# Recognizing a GIY-YIG nuclease family protein with a helical minibinder

A tyrosine projects from a helix of the target, a GIY-YIG nuclease family protein from Alphaproteobacteria, offering both an aromatic face and a hydroxyl group to a 63-residue minibinder. Nothing here is measured: the structures and all effects on binding are computed predictions, best read as plausible estimates.

Target sequence: MKGDARKAAIAAYKDRTIATGVYALRFAGDDRVWVGGAKDLSGIENRQRFTMRTGGHPRRELQTAWKEHGEAAFSFEILETLDLPDDVTDFIRASRLDDRVAHWREALSATPV

Starting binder sequence: MPVYMRIFAAFGVEEDEDMEALFDIAEEAIGVENPLDIKEEDEPRLMELFHDYLRRRRAAAAQ

Co-folded model of the target and the binder:
């Protein structure tokens, strides 16, 4: 019984729909915006918030602002979900994602995540 | 989306062994046997414990 539930959970995760796209973290106190890309958008907010909570985020300005103002001062937003054919190669997918990330960073005058 | 899936996605987990490890951690730390019974209130604790597991696994693989 325990093994069946675990196998079902693993199978369900492997069959999930994965959305690739561009996201932003916005600070409520001013105009600061950080923009990044993710092959799997479903986990990226949790990863960013977890990294901030541990104090180990590589983006120093972002980590400092998080420590000073707290998690509630930041919002997460999906800026774009890429509409790509299912048969696109990983290389092309990554290249298209990079292009869209660069677009949004320029449009919002944003810092990399 | 189930909490266990959010945890897997946050760390980019692909190996069945690592997925099973999260479930072992959940059973040991919070007493949950069915992965679907993992609740949002447990997510921060499980994220920390699972991150520690993944670090140890990467360290072992580098040797």
């Amino acid at each position: 019984m325990k093994g069946d539930a675990r196998k079902a959970a693993i199978a369900a995760y492997k069959d999930r729909t994965i959305a690739t796209g561009v996201y932003a973290l916005r600070f409520a106190g001013d105009d600061r915006v950080w923009v990044g890309g993710a092959k799997d958008l479903s986990g990226i907010e949790n990863r960013q918030r977890f990294t901030m909570r541990t104090g180990g985020h590589p983006r120093r300005e972002l980590q400092t602002a998080w420590k000073e103002h707290g998690e509630a001062a930041f919002s997460f937003e999906i800026l774009e979900t890429l509409d790509l054919p299912d048969d696109v190669t990983d290389f092309i997918r990554a290249s298209r994602l990079d292009d869209r990330v660069a677009h949004w960073r320029e449009a919002l005058s944003a810092t990399p995540v | 989306m189930p909490v266990y899936m959010r945890i897997f996605a946050a760390f980019g987990v692909e190996e069945d062994e690592d997925m099973e490890a999260l479930f072992d951690i959940a059973e040991e730390a919070i007493g949950v046997e069915n992965p679907l019974d993992i609740k949002e209130e447990d997510e921060p604790r499980l994220m920390e414990l699972f991150h520690d597991y993944l670090r140890r696994r990467r360290a072992a693989a580098a040797q």

That tyrosine, Tyr13, meets Met5 and Phe8 of binder helix 1 and Met19 of helix 2. Helix 2 also covers target Ile10 and presents acidic side chains to target Lys2, Arg6 and Lys14. Binder helices 1 and 3 share a second patch around target Asn46 and Phe50. Each trial alters the parent, meaning the best binder so far.

## 1. Positions 6 and 20

Changing arginine 6 to glutamine in helix 1 and glutamate 20 to arginine in helix 2 makes predicted binding stronger. Binder Gln6 forms a hydrogen bond to target Asn46, which the arginine only grazes. Binder Arg20 gives up the glutamate's salt bridge to target Arg6 and most of its contact with Ile10. The new hydrogen bond may outweigh that loss, although neither substitution is tested alone. Both pass into the new parent.

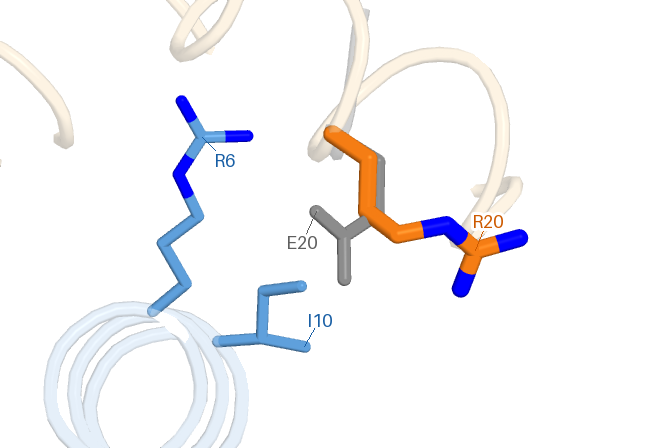
Glutamate 20 to arginine, with the old side chain gray, the new one orange, and target Arg6 and Ile10 blue. Only one of the repeated predictions is pictured each time, with dashes for its possible hydrogen bonds; the text counts only contacts that most of the models share.

## 2. Position 5

Methionine 5 to alanine, in helix 1, leaves predicted affinity about the same. The methyl group still reaches target Tyr13 but not Ala12, suggesting that the longer chain adds little. The parent keeps methionine.

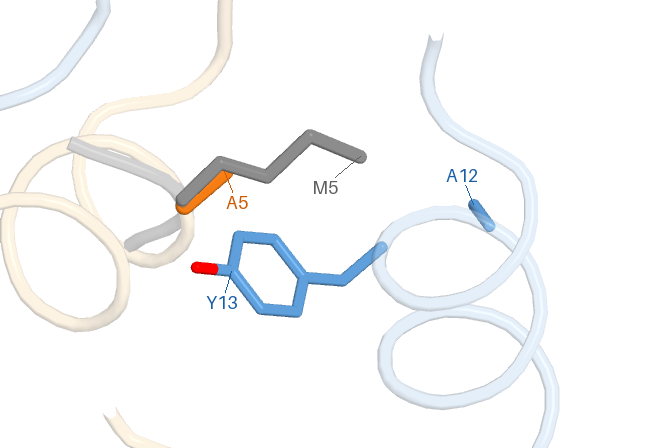
Methionine 5 to alanine beside target Ala12 and Tyr13.

## 3. Position 16

Aspartate 16 to tyrosine, in helix 2, is computed to be neutral. A salt bridge to target Lys14 gives way to nonpolar contact with target Ile10, perhaps an exchange of similar value. Aspartate stays.

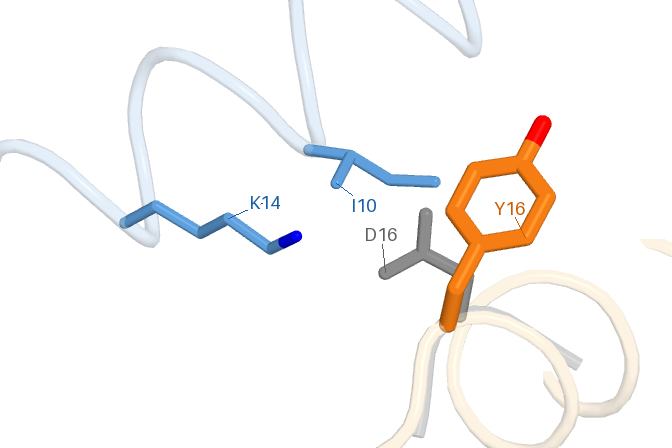
Aspartate 16 to tyrosine near target Ile10 and Lys14.

## 4. Position 24

Aspartate 24 to glutamate, also in helix 2, is expected neither to help nor to hurt. The longer acid preserves the salt bridge to target Arg6, and added contact between binder Glu27 and target Lys2 brings no evident benefit. The parent is unchanged.

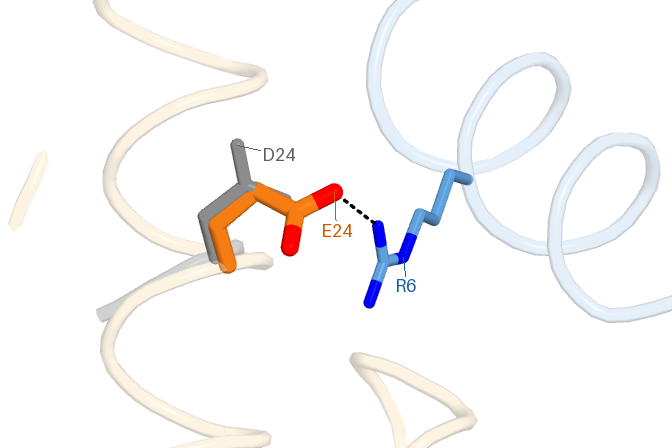
Aspartate 24 to glutamate beside target Arg6.

## 5. Position 8

With phenylalanine 8 to asparagine in helix 1, the design is predicted to bind about as well as the parent. Asparagine still lies against target Tyr13 and adds a hydrogen bond to it involving the backbone, which may compensate for the lost ring. The substitution is not retained.

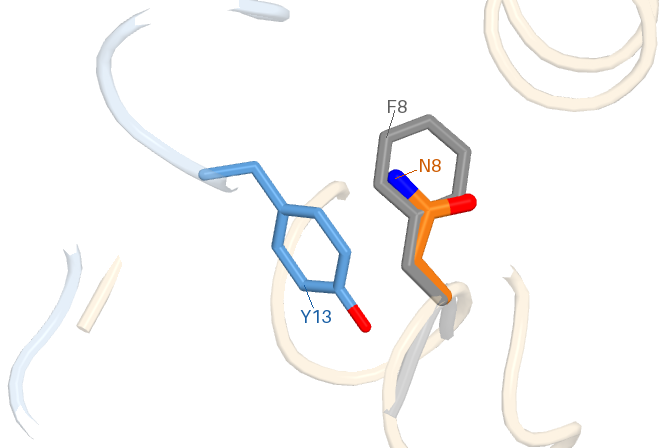
Phenylalanine 8 to asparagine next to target Tyr13.

## 6. Positions 10, 33 and 47

Alanine 10 to tyrosine in helix 1, glutamate 33 to glutamine in a loop and methionine 47 to tyrosine in helix 3 together make predicted binding much weaker. Binder Tyr10 gains a backbone hydrogen bond with target Arg47 but leaves Gly43 and Asn46, and binder Tyr47 also loses Asn46. Both rings meet target Phe50, while binder Phe11 and His51 lose it. Position 33 still touches target Lys2. Crowding around Phe50 is a plausible cause, and the set is discarded.

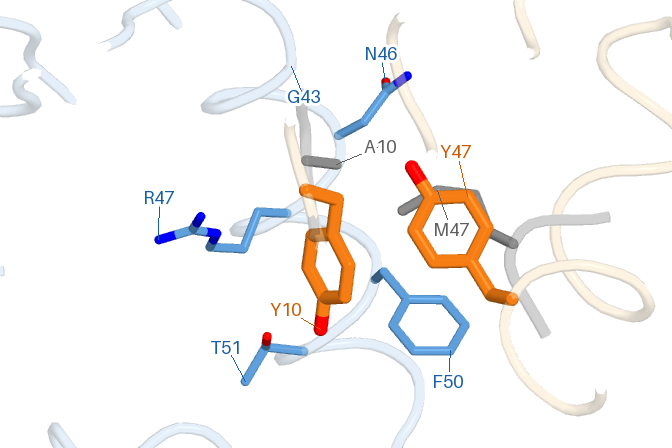
Alanine 10 to tyrosine and methionine 47 to tyrosine among target Gly43, Asn46, Arg47, Phe50 and Thr51.

## 7. Position 48

Glutamate 48 to aspartate, in helix 3, has no appreciable effect on predicted affinity. Either acid merely brushes target Phe50, so shortening the chain probably leaves little at stake. Glutamate remains.

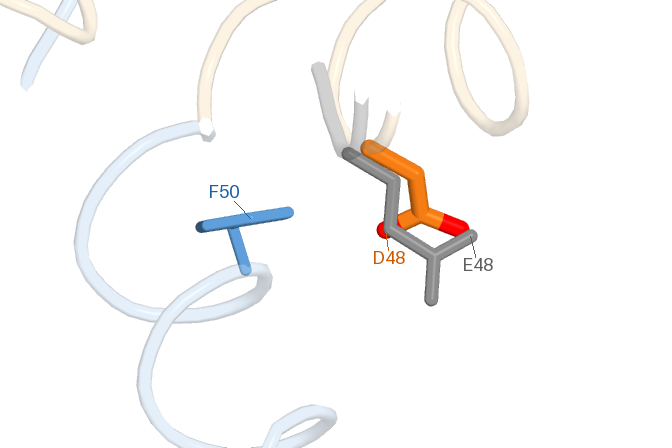
Glutamate 48 to aspartate near target Phe50.

## 8. Positions 9, 33 and 43

Combining alanine 9 to methionine in helix 1, glutamate 33 to isoleucine in the loop and glutamate 43 to arginine in helix 3 is computed to be strongly unfavorable. Binder Met9 presses against target Tyr13, Arg16 and Ser42 but loses alanine's backbone hydrogen bond to Tyr13. Binder Arg43 still touches target Asn46, yet forfeits both the hydrogen bond to it and a salt bridge to target Arg53. Position 33 stays against target Lys2. Bulk at 9 or charge repulsion at 43 could be responsible, and the parent stands.

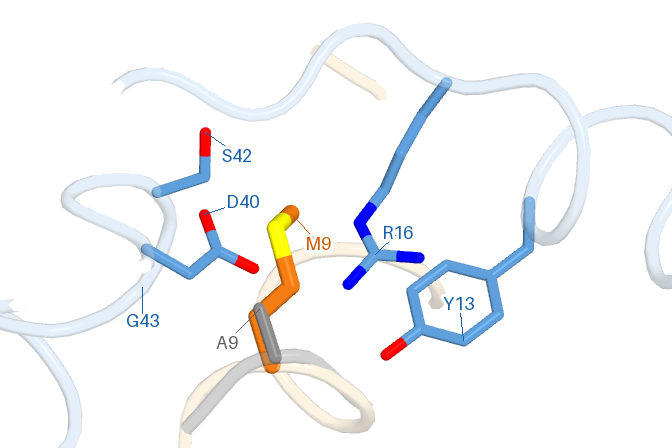
Alanine 9 to methionine among target Tyr13, Arg16, Asp40, Ser42 and Gly43.

## 9. Positions 9, 23 and 33

With alanine 9 to phenylalanine, phenylalanine 23 to methionine and glutamate 33 to glutamine, predicted affinity decreases sharply. Binder Phe9 contacts target Tyr13, Arg16, Ser42 and Gly43, again without the backbone bond. In helix 2, binder Met23 holds target Arg6 and Ile10 but releases target Ala9. Some contacts form elsewhere, while binder Met1 and Met47 part from target Ser42 and Asn46, respectively. A larger residue 9 is a suspect shared with the previous trial, though not isolated. Nothing carries forward.

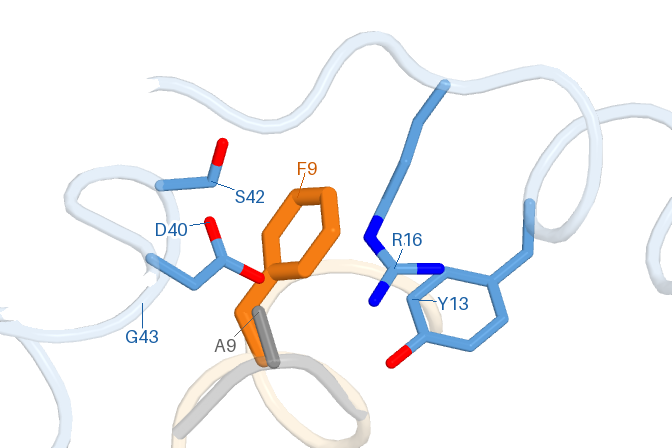
Alanine 9 to phenylalanine among target Tyr13, Arg16, Asp40, Ser42 and Gly43.

## 10. Position 24

Aspartate 24 to arginine leaves predicted binding essentially unchanged. The salt bridge to target Arg6 disappears, and the new side chain finds no lasting partner. This ion pair seems dispensable, possibly because binder Glu27 also pairs with that arginine. The parent retains aspartate.

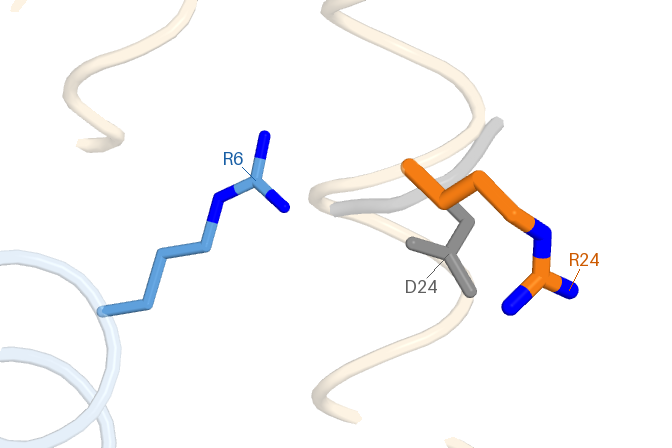
Aspartate 24 to arginine near target Arg6.

## 11. Positions 4 and 6

Tyrosine 4 to aspartate and glutamine 6 to leucine, both in helix 1, are together expected to hurt badly. In the parent, Tyr4 rests on target Ala9 and hydrogen-bonds to its backbone, while Gln6 bonds to target Asn46. Aspartate lacks the ring's reach, and leucine has no polar group, so both anchors are plausibly lost. The variant cannot be placed reliably on the target, leaving its contacts unknown, and it is dropped.

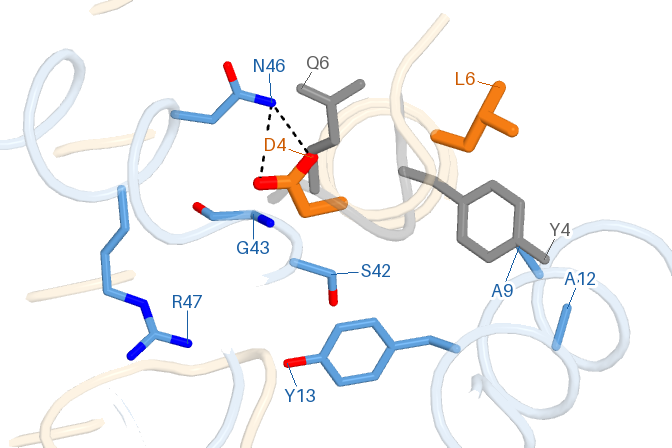
Tyrosine 4 to aspartate and glutamine 6 to leucine, with target residues including Ala9, Tyr13 and Asn46.

## 12. Position 19

Methionine 19 to tyrosine, in helix 2, is computed to make little difference. Both side chains cover target Ile10, Tyr13 and Lys14, which suggests room for either a flexible chain or a ring. Methionine is kept.

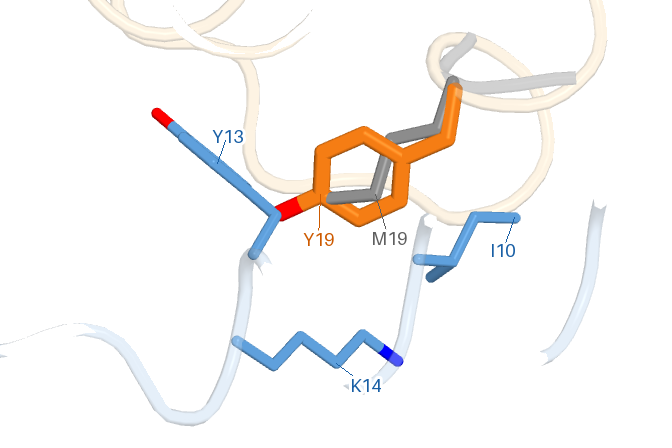
Methionine 19 to tyrosine beside target Ile10, Tyr13 and Lys14.

## 13. Positions 10 and 23

A design carrying alanine 10 to histidine and phenylalanine 23 to valine is predicted to bind far worse. The binder docks differently: His10 has no stable contact, whereas alanine sits against target Gly43, Asn46 and Arg47, and Val23 meets target Phe50 instead of Arg6, Ala9 and Ile10. Adding bulk at one patch while removing it at the other may undo the original fit. The pair is rejected.

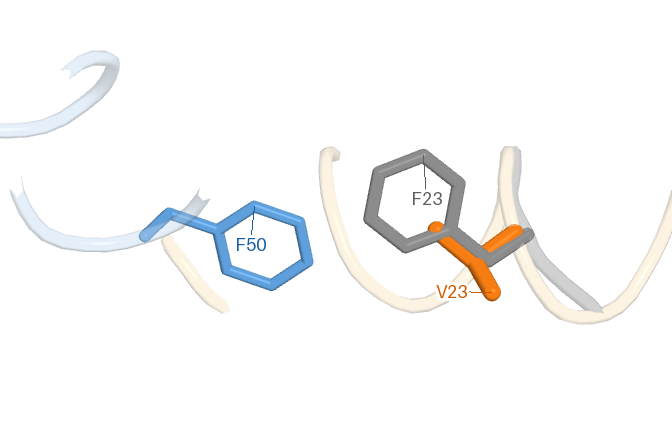
Phenylalanine 23 to valine near target Phe50, with the old binder laid onto the new pose.

## 14. Positions 6, 23 and 43

Glutamine 6 to arginine, phenylalanine 23 to leucine and glutamate 43 to methionine jointly leave predicted affinity level. Positions 6 and 43 lose their hydrogen bonds to target Asn46, and Met43 leans on that residue without the salt bridge to target Arg53. Binder Leu23 keeps contact with target Arg6 and Ile10, while the backbone bond to that arginine shifts to binder Arg20. These polar contacts may be modest in value, or their loss may be offset within the set. The parent continues.

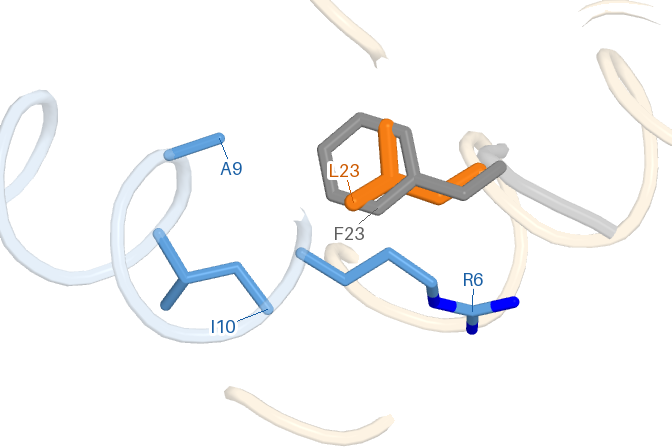
Phenylalanine 23 to leucine beside target Arg6, Ala9 and Ile10.

## 15. Positions 5, 20 and 36

With methionine 5 to isoleucine, arginine 20 to glutamate and, in a loop, leucine 36 to asparagine, predicted affinity increases. Binder Glu20 regains its salt bridge to target Arg6 and its contact with Ile10. Binder Ile5 covers target Ala12 and Tyr13 as methionine does, and position 36 has no consistent partner in either form. Backbone bonding to target Tyr13 moves from binder Ala9 to Phe8 and Val13, and binder Pro44 reaches target Arg53.

The restored ion pair is a tempting explanation, but trial 1 gains while removing it, so credit remains unassigned. All three substitutions enter the parent.

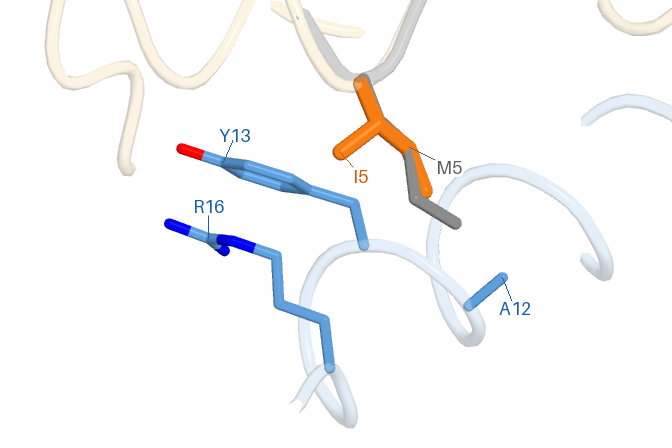
Methionine 5 to isoleucine near target Ala12, Tyr13 and Arg16.

## 16. Position 43

Glutamate 43 to isoleucine is computed to be favorable. Nonpolar contact with target Asn46 replaces the hydrogen bond to it and the salt bridge to target Arg53, and binder Phe8 loses its backbone bond to target Tyr13. A carboxylate must shed water to enter an interface, and here its bonds may not repay that cost. Methionine could offer a similar benefit in trial 14, masked by its companions. Ile43 joins the parent.

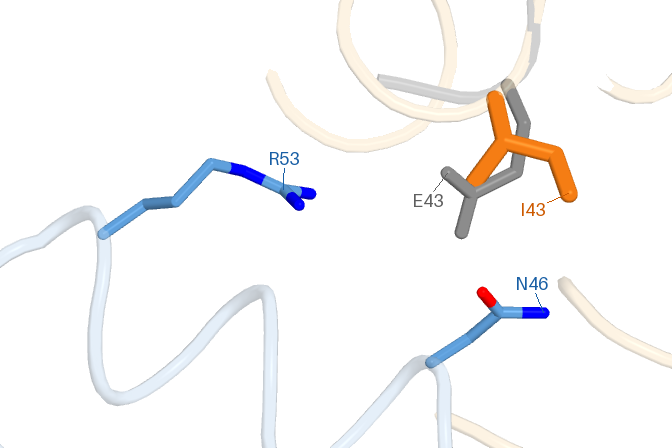
Glutamate 43 to isoleucine beside target Asn46 and Arg53.

## 17. Position 9

Alanine 9 to leucine makes predicted binding much weaker. Alanine only skims target Tyr13, Arg16, Asp40, Ser42 and Gly43, whereas leucine bears on them all, and neighboring binder Ala10 loses target Gly43. The added contact probably reflects crowding that props helix 1 away. This trial isolates position 9 and agrees with the methionine and phenylalanine variants. Alanine stays.

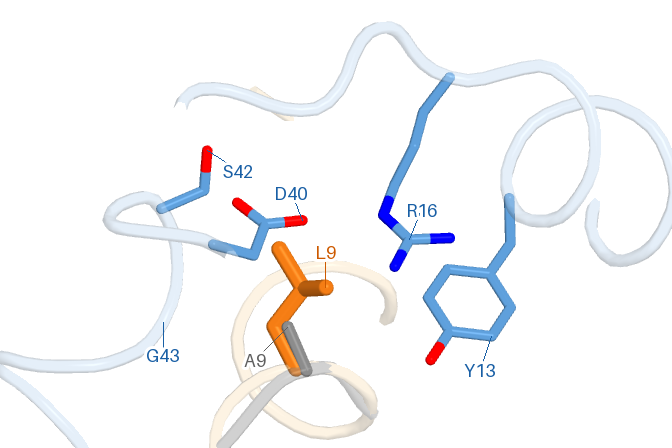
Alanine 9 to leucine among target Tyr13, Arg16, Asp40, Ser42 and Gly43.

## 18. Positions 5 and 47

Isoleucine 5 to phenylalanine with methionine 47 to tryptophan is expected to hurt greatly. Binder Phe5 extends to target Ala12 and Arg16, and Trp47 to target Arg47. Despite these and other gains, binder Ala10 loses target Asn46, Phe11 loses target Phe50, and Val13 loses its backbone bond to target Tyr13. Either ring may displace its neighbors, and the Phe11 loss echoes trial 6, which also puts a ring at 47. Neither is adopted.

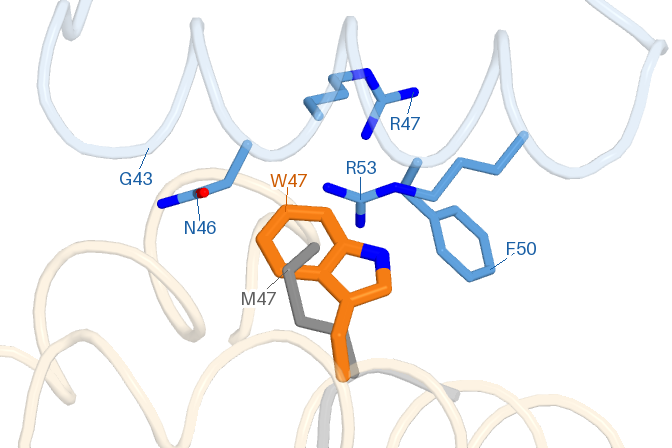
Methionine 47 to tryptophan among target Gly43, Asn46, Arg47, Phe50 and Arg53.

## The resulting design

The best design comes from trial 16. It differs from the start by methionine 5 to isoleucine, arginine 6 to glutamine, leucine 36 to asparagine and glutamate 43 to isoleucine. Its predicted binding is far stronger, and its interface is modelled with confidence.

Final binder sequence: MPVYIQIFAAFGVEEDEDMEALFDIAEEAIGVENPNDIKEEDIPRLMELFHDYLRRRRAAAAQ

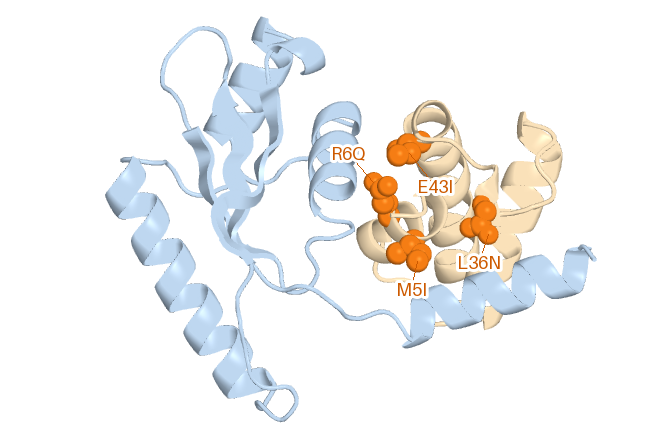
The whole final complex, with the target pale blue, the binder pale orange and side chains that differ from the start as orange spheres.

## What this target wants from a binder

Along the target helix bearing Tyr13, the predictions favor a largely nonpolar cover. Binder Tyr4 supplies a ring and a hydrogen bond, while Met19 and Phe23 supply sizeable hydrophobic surfaces. Acids at binder positions 16, 20, 24 and 27 complement the target's basic residues, although those at 16 and 24 are individually replaceable. Positions 5, 8 and 19 also tolerate some variation.

Around target Asn46 and Phe50, the predictions favor isoleucine over glutamate at binder position 43, the only gain traced to a single substitution. Binder Gln6 as a hydrogen-bond partner, a flexible Met47, and the rings of Phe11 and His51 complete this patch, on less direct evidence.

The clearest thing to avoid is bulk at binder position 9, where alanine is preferred. Combined substitutions also argue against rings at 10 and 47, and against removing Tyr4 and Gln6 together. Predicted affinity appears to depend on small residues letting helix 1 sit close, so a side chain that touches more of the target can still make a poorer fit.